# Nanobody design against an anti-sigma factor antagonist

The target was an anti-sigma factor antagonist from a Gammaproteobacteria bacterium. The site combined an extended N-terminal segment with a helical surface of hydrophobic and basic residues.

Target sequence: MTVWRTRNEPDRHRARRSNARHATPAVLGLTCRQEAPMEIATERDGGTLLLTVSGRIDGLNAHEFQDSATGAIEDADGHVILDFENVSYISSAGLRAVLLIAKTVRERHAQFAVCSLTKLVDEVFRISGFDNIVPIHETRAAAVAAAQR

Starting nanobody: DVQLVESGGGLVQPGGSLRLSCAASGRSISNYTMGWFRQAPGKAREFVVAILLLGQTQDAVSLEGRFTISRDNAKNTVYLQINSLRPEDTAVYYCASADPTQTTAFAQGEGIDYWGQGTLVTVSS

Here is the predicted structure of the unmutated complex.
Amino acid sequence: MTVWRTRNEPDRHRARRSNARHATPAVLGLTCRQEAPMEIATERDGGTLLLTVSGRIDGLNAHEFQDSATGAIEDADGHVILDFENVSYISSAGLRAVLLIAKTVRERHAQFAVCSLTKLVDEVFRISGFDNIVPIHETRAAAVAAAQR
Amino acid sequence: DVQLVESGGGLVQPGGSLRLSCAASGRSISNYTMGWFRQAPGKAREFVVAILLLGQTQDAVSLEGRFTISRDNAKNTVYLQINSLRPEDTAVYYCASADPTQTTAFAQGEGIDYWGQGTLVTVSS
């Protein structure tokens, strides 16, 4: 087992390792699938752009999610925060979209963070190792406070 | 289609330094996790360093910070700077590429899509 460290790591919310229990989504063959619309609400305070994301992020809407988030960014935004409080599900395509949004923010010389992960989404982030890539805060208040520093 | 070609290996004396290169084709390194592994004679391949999509780097703690990864996206090339070389650093060094969402797996040598052919570094007095 390799022991490693991450350098230039974002503000850390280190989760303890846990045994992987793969929660497979229950797909019932006779159940009509209902999807809540994915929505992004924009708030801005000073140099901080706050994007509140709602719904599910999957392969059907990941490109729309990415385009909407990056399109909201303005030159004066020094910090971009994705608030995931109302995000109930994220697929691998959604994770890639988050990374590409973060890359765009970095290319603009701005800071990027995610906050308020639901329990299910938090587990997906931790299993994939996303906490080594993007800063994650437990609350909107914590993310905003980090942006003020 | 995707190829990773390492170069820069050779014979160096203990205490010396060496820079290895990995030229990638068929994928843009700016969109993937890139890194280096090594395999000493008679030993298992082991993780050395990685650079993540957003520029964070990871390095094996046992290597005491002597190994540094960097990249040049315009040249589609990653580099390994090896300082304070020791005889135990003698190994074939491999470049590796993986999906940017698999950072924990990468450091464990898992989920790697492509490997280079390797370049030999020999450290001897």
């Amino acid at each position: 087992m390799t022991v490693w460290r991450t350098r230039n790591e974002p503000d850390r919310h280190r989760a303890r390792r846990s045994n992987a229990r793969h929660a497979t989504p229950a797909v019932l063959g006779l159940t009509c699938r209902q999807e809540a619309p994915m929505e992004i609400a924009t708030e801005r305070d000073g140099g901080t752009l706050l994007l509140t994301v709602s719904g599910r992020i999957d392969g059907l809407n990941a490109h729309e999610f990415q385009d909407s988030a990056t399109g909201a960014i303005e030159d004066a935004d020094g910090h971009v925060i994705l608030d995931f409080e109302n995000v109930s599900y994220i697929s691998s395509a959604g994770l890639r979209a988050v990374l590409l949004i973060a890359k765009t923010v970095r290319e603009r010389h701005a800071q990027f963070a995610v906050c308020s992960l639901t329990k299910l989404v938090d587990e997906v982030f931790r299993i994939s190792g996303f906490d080594n890539i993007v800063p994650i805060h437990e609350t909107r208040a914590a993310a905003v406070a980090a942006a003020q520093r | 289609d995707v190829q990773l070609v390492e170069s820069g290996g050779g014979l160096v004396q203990p205490g010396g330094s060496l820079r290895l290169s990995c030229a990638a084709s068929g994928r843009s390194i700016s969109n993937y996790t890139m890194g280096w592994f090594r395999q000493a004679p008679g030993k298992a391949r082991e993780f050395v360093v990685a650079i993540l999509l957003l520029g964070q780097t990871q390095d094996a703690v046992s290597l005491e910070g002597r190994f540094t990864i960097s990249r040049d996206n315009a040249k589609n090339t990653v580099y390994l700077q090896i300082n304070s070389l020791r005889p135990e650093d003698t190994a074939v060094y491999y470049c590796a590429s993986a999906d940017p969402t698999q950072t924990t797996a990468f450091a464990q040598g898992e989920g790697i899509d492509y490997w280079g052919q390797g370049t030999l570094v020999t450290v001897s007095s």

All structures and outcomes here were computed, not measured. Numbering is sequential along each chain and follows no antibody scheme. Every edit was made in the nanobody, on the best design so far.

## 1. Q56F

Q56, in CDR2, lay against target I133 and hydrogen-bonded to its backbone. Predicted binding was about the same with phenylalanine, and the edit was not kept. The ring touched target T6, R7, N8 and I133, which may have offset the hydrogen bonds lost here and elsewhere.

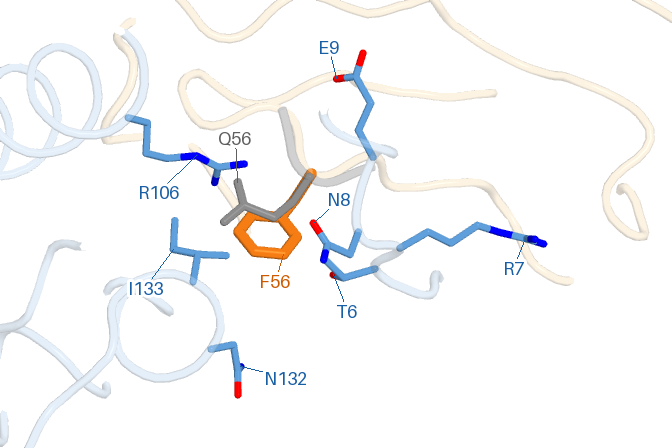
Q56F near target T6, R7, N8 and I133, with the old side chain gray, the new one orange and target residues blue. Throughout, dashed lines are the polar contacts of just the one model drawn; the description keeps to bonds found in a majority of the models.

## 2. N31D/Q58K/D99G

N31 hydrogen-bonded to target K103, Q58 contacted target W4 and T6, and D99 grazed target R96. Computed binding went down. The mutant could not be placed reliably, so no contacts explained the drop.

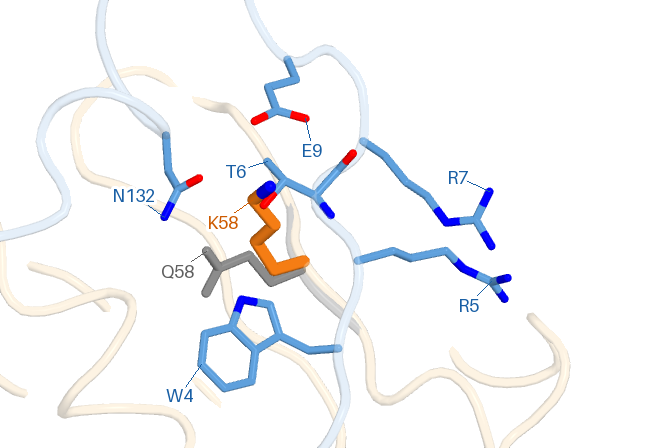
Q58K, overlaid on the earlier pose, near target W4, R5, T6 and R7.

## 3. Q56L/D59T/A107Q

Q56 bonded to the backbone of target I133, D59 formed salt bridges with target R5 and R7, and A107 touched target W4. The mutant was predicted to bind more weakly. Its pose was uncertain, though losing the amide and the negative charge may have contributed.

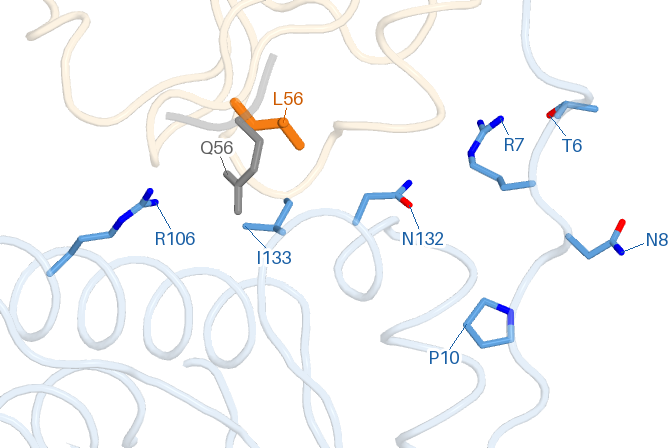
Q56L near target T6, R7 and I133.

## 4. N31D/L54P/P100V

N31 bonded to target K103, and P100 rested on target L99. L54 sat against target A102, K103 and I133, with its backbone bonded to target R106. Predicted binding was reduced, and no dependable pose emerged. Proline may have distorted CDR2, but its effect was not isolated.

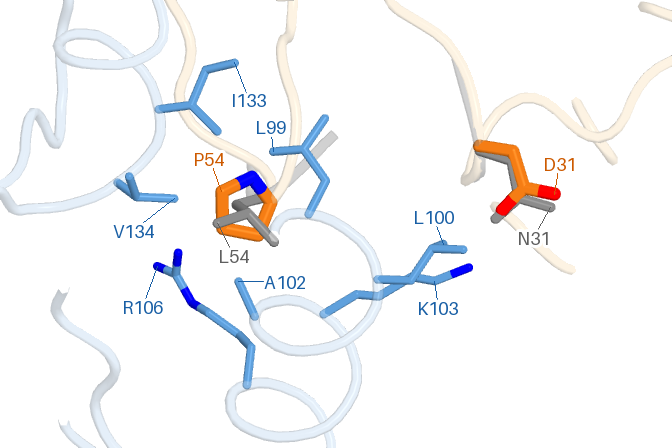
L54P and N31D, overlaid on the earlier pose, near target A102, K103 and R106.

## 5. S30D/L54F

S30, in CDR1, hydrogen-bonded to target K103, which L54 also touched from CDR2. The pair lowered computed binding. Without a trustworthy structure, the loss could not be traced to either edit.

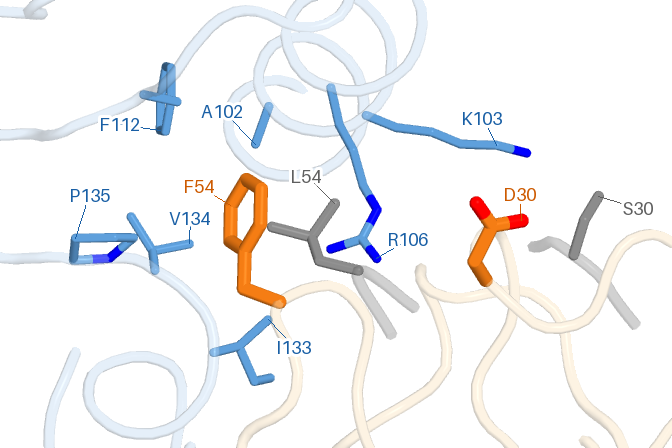
L54F and S30D near target A102, K103 and R106.

## 6. L54W

This edit changed only the leucine lying against target A102, K103 and I133. Predicted binding was reduced, and the pose was again uncertain. All three mutants replacing L54 had lost ground, suggesting that this spot suited leucine better than a rigid or bulky ring.

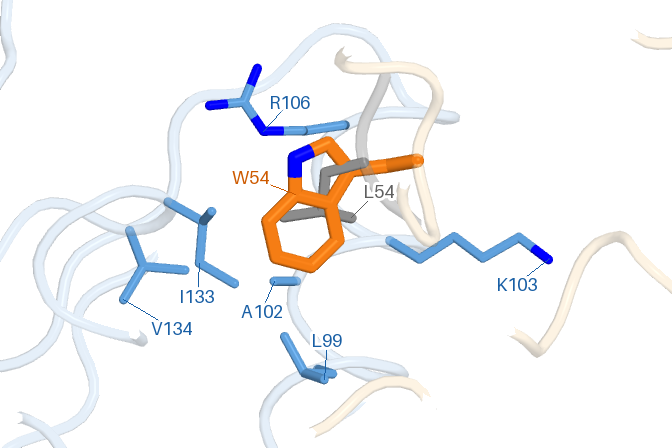
L54W near target A102, K103, R106 and I133.

## 7. T103V

T103, in CDR3, hydrogen-bonded to the backbone of target S128 and G129 and touched target I133. Computed binding went up, and the edit was carried forward. Valine kept the main-chain bond to S128 and packed against G129 and I133. It is shaped like threonine with a methyl in place of the hydroxyl, so nonpolar contact was probably worth more here than the hydroxyl's bonds.

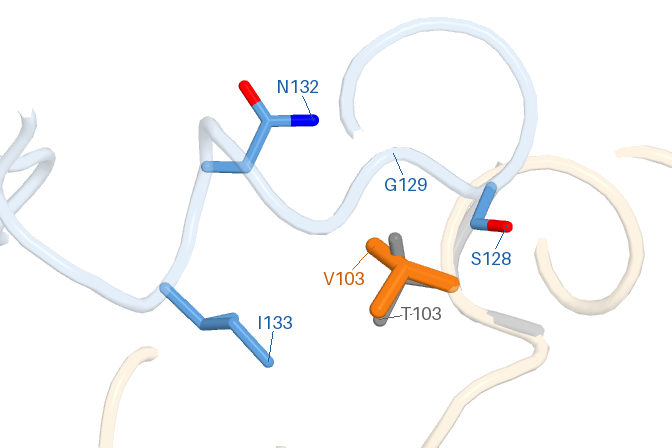
T103V near target S128, G129 and I133.

## 8. D59E/T101L

D59 paired with the backbone of target R5 and formed salt bridges with target R5 and R7, while T101 touched target L95, R96 and F130. This mutant was predicted to bind more weakly. L101 kept the same partners, but E59 made no stable contact. The longer acid was the likelier cause, though it was not tested alone.

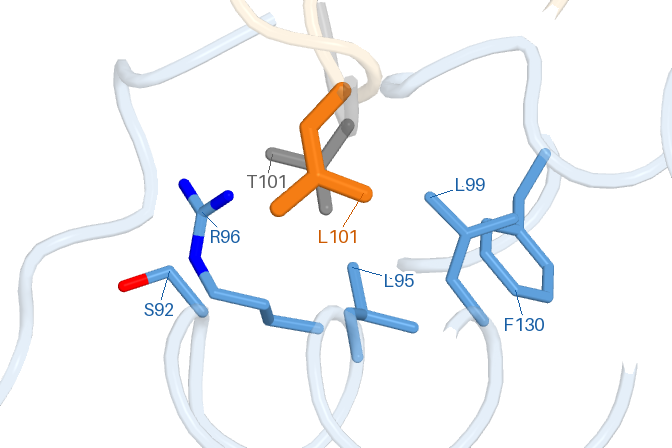
T101L near target L95, R96 and F130.

## 9. N31R/V103A/T104S

N31 bonded to target K103, and V103 lay against target G129 and I133. T104 touched target W4 and bonded to the backbone of target S128 and G129. Computed binding fell sharply, with no reliable pose. Arginine may have repelled K103, and the smaller CDR3 side chains may have given up packing.

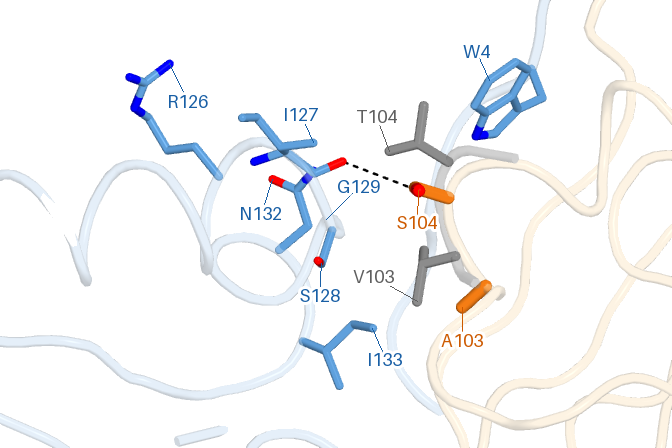
T104S and V103A near target W4, S128, G129 and I133.

## 10. L53H/D59S/P100A

L53 touched target L99 and K103, D59 paired with target R5 and R7, and P100 also met L99. Predicted binding was greatly reduced. The complex could not be modelled with confidence, but giving up hydrophobic surface and salt bridges together was a plausible cause.

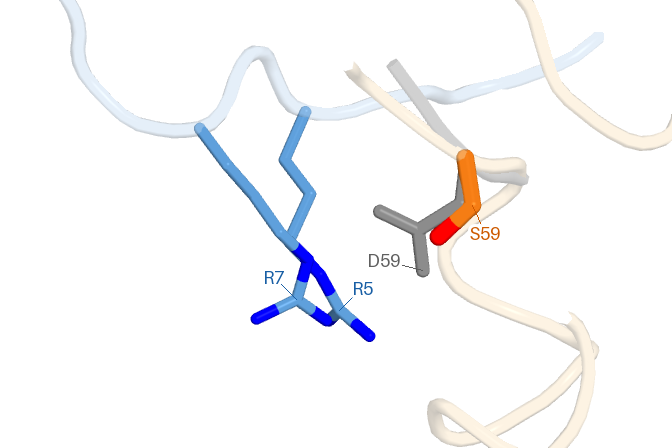
D59S, overlaid on the earlier pose, near target R5 and R7.

## 11. A107L

A107, in CDR3, rested against target W4. Leucine left predicted binding essentially unchanged and was not kept. It still touched W4, while nanobody F47 lost that contact, so the added bulk seemed only to redistribute packing.

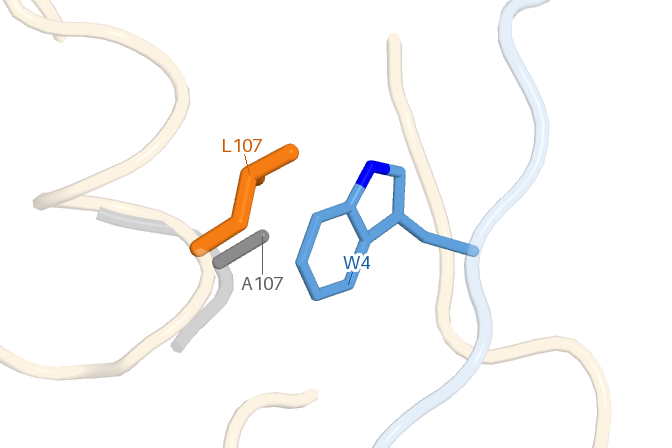
A107L beside target W4.

## 12. N31D/T101I/T104L

N31 hydrogen-bonded to target K103, and T101 lay on target L95, R96 and F130. T104 touched target W4 and bonded to the backbone of target S128 and G129. The mutant was predicted to bind more tightly and became the best design so far.

D31 formed a salt bridge with K103, I101 kept the same partners, and L104 packed against W4, S128 and G129. Charge pairing and nonpolar contact apparently outweighed the backbone bonds that CDR3 lost. No edit could be credited alone, and N31D had also appeared in two mutants with lower computed binding.

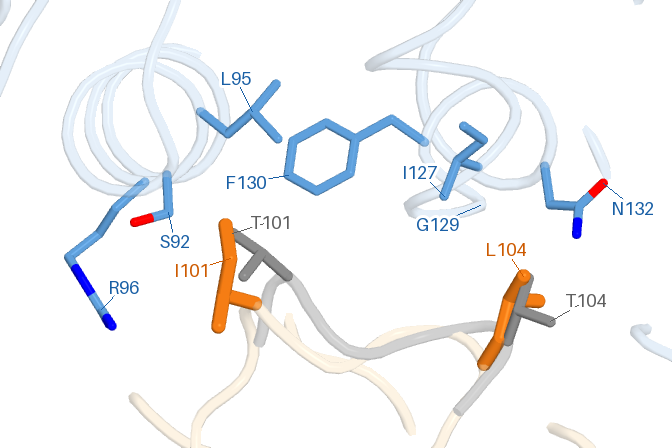
T101I and T104L near target L95, R96, G129 and F130.

## 13. I101T/L104S

I101 covered target L95, R96 and F130, and L104 met target W4, S128 and G129. With polar residues at both positions, computed binding went down. T101 kept the same neighbours, and S104 restored the backbone bonds to S128 and G129. This again suggested that the patch rewarded hydrophobic contact over hydrogen bonding.

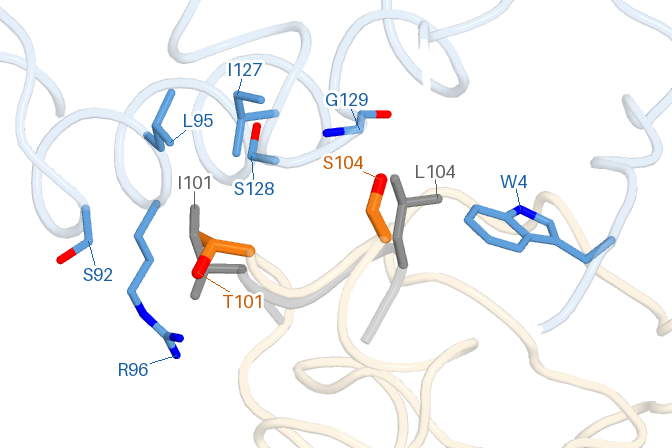
I101T and L104S near target W4, L95, R96 and S128.

## 14. L53Q/I101T

L53 lay across target L99 and K103, and I101 touched target L95, R96 and F130. Predicted binding dropped steeply. Q53 no longer reached K103, and T101 lost F130. Both edits made the surface more polar, probably leaving the target's hydrophobic face less well covered.

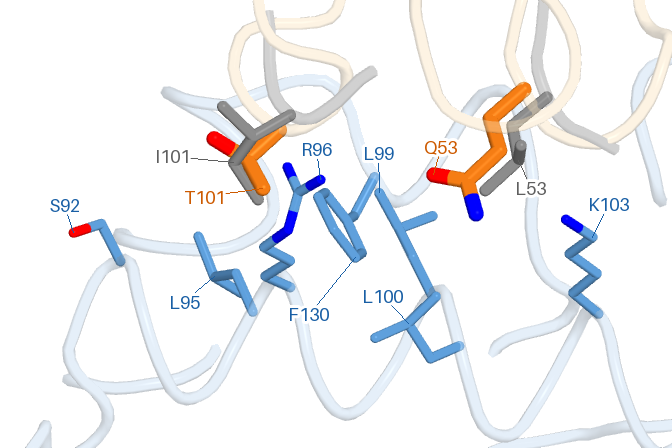
I101T and L53Q near target L95, L99, K103 and F130.

## 15. G55D

G55, in CDR2, made only glancing contact with target R106. Aspartate reduced predicted binding. It gained a salt bridge with R106, while nanobody L54 lost contact with target L99. The loop may have needed glycine's backbone freedom more than another charge pair.

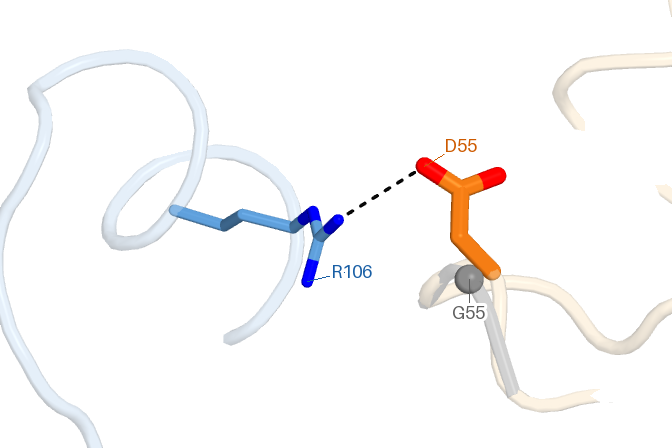
G55D beside target R106.

## 16. Q58N

Q58, in CDR2, lay along target W4 and T6. Shortening it by one methylene sent computed binding far down. N58 touched target W4 and R5 and hydrogen-bonded to T6, but nanobody V61 lost target V3, and nanobody L54 and P100 both lost target L99. The shorter amide may have made its contacts at the expense of packing elsewhere in this pose.

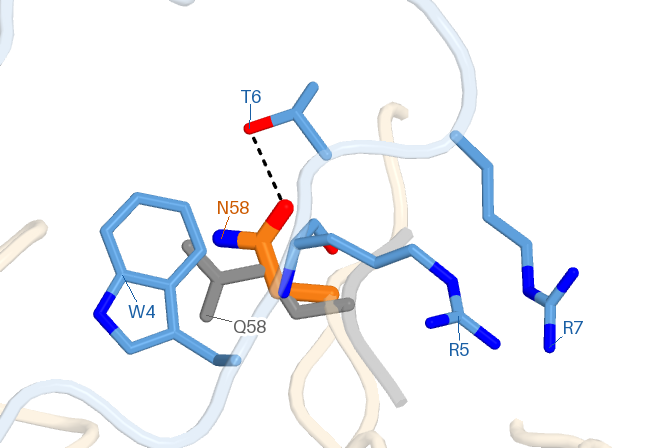
Q58N near target W4, R5 and T6.

## 17. A107L

A107 still touched target W4, now alongside nanobody L104. This time the mutant was predicted to bind far more weakly. L107 kept W4, but nanobody F47, L54 and Q56 lost target W4, L99 and T6, respectively. An edit tolerated in mutant 11 may have caused crowding once position 104 also held leucine.

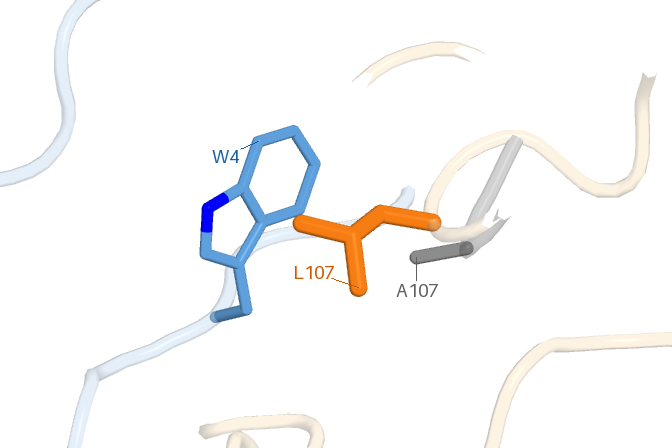
A107L next to target W4.

## 18. L52N/Q58N

L52, in CDR2, only brushed target I133, and Q58 lay against target W4 and T6. Predicted binding was greatly improved, and both edits were kept.

The pose shifted, bringing N52 and nanobody T33 onto target W4, and N58 onto target V3 and W4. The backbone of nanobody T57 paired with target R5 instead of R7. In CDR1, S30 gained a hydrogen bond to target K103, and D31 reached target L100. Since Q58N alone had been strongly unfavorable, L52N probably enabled the new arrangement, although it may have needed N58 to do so.

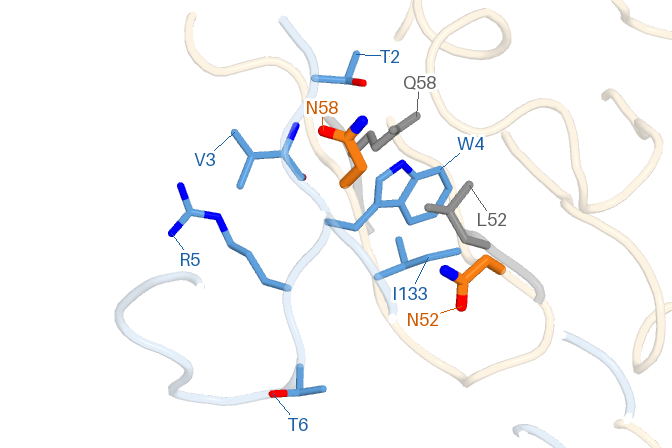
Q58N and L52N near target V3, W4, R5 and I133.

## The final design

Mutant 18 was the best overall, carrying N31D/L52N/Q58N/T101I/T103V/T104L. Its interface was modelled with confidence, and it was predicted to bind far more tightly than the starting nanobody.

Final sequence: DVQLVESGGGLVQPGGSLRLSCAASGRSISDYTMGWFRQAPGKAREFVVAINLLGQTNDAVSLEGRFTISRDNAKNTVYLQINSLRPEDTAVYYCASADPIQVLAFAQGEGIDYWGQGTLVTVSS

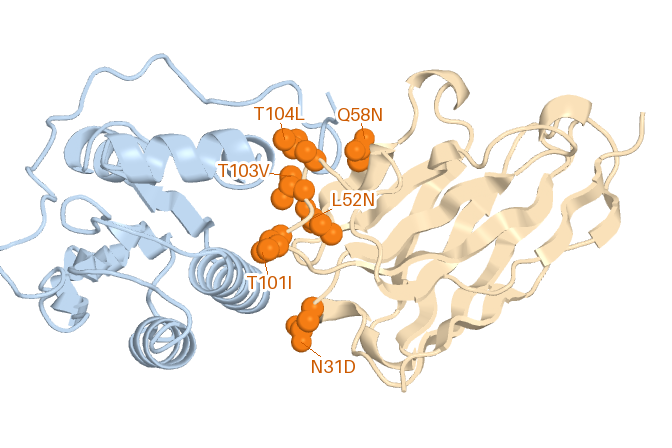
The final complex, with the target pale blue, the nanobody pale orange and side chains that differ from the start as orange spheres.

## What this target wanted from a binder

On the helical surface, the predictions favored aliphatic side chains. Nanobody L53 and L54 covered target L99, L100, A102 and K103, while I101, V103 and L104 covered the patch around target L95, G129, F130 and I133. Polar partners suited the charged end of target K103, with a hydrogen bond from S30 and a salt bridge from D31.

Along the N-terminal segment, the predictions favored backbone pairing through nanobody T57 and a cluster of T33, A50, N52, Q56 and N58 around target W4. Nanobody D59 appeared important in the earlier pose but was no longer among the contacts after the shift.

The predictions argued against rings at nanobody position 54, aspartate at 55, N58 without N52, and leucine at 107 alongside L104. They also disfavored combinations that made positions 53, 101, 103 or 104 smaller or more polar. An added hydrogen bond or salt bridge did not reliably improve computed binding when hydrophobic packing was lost with it.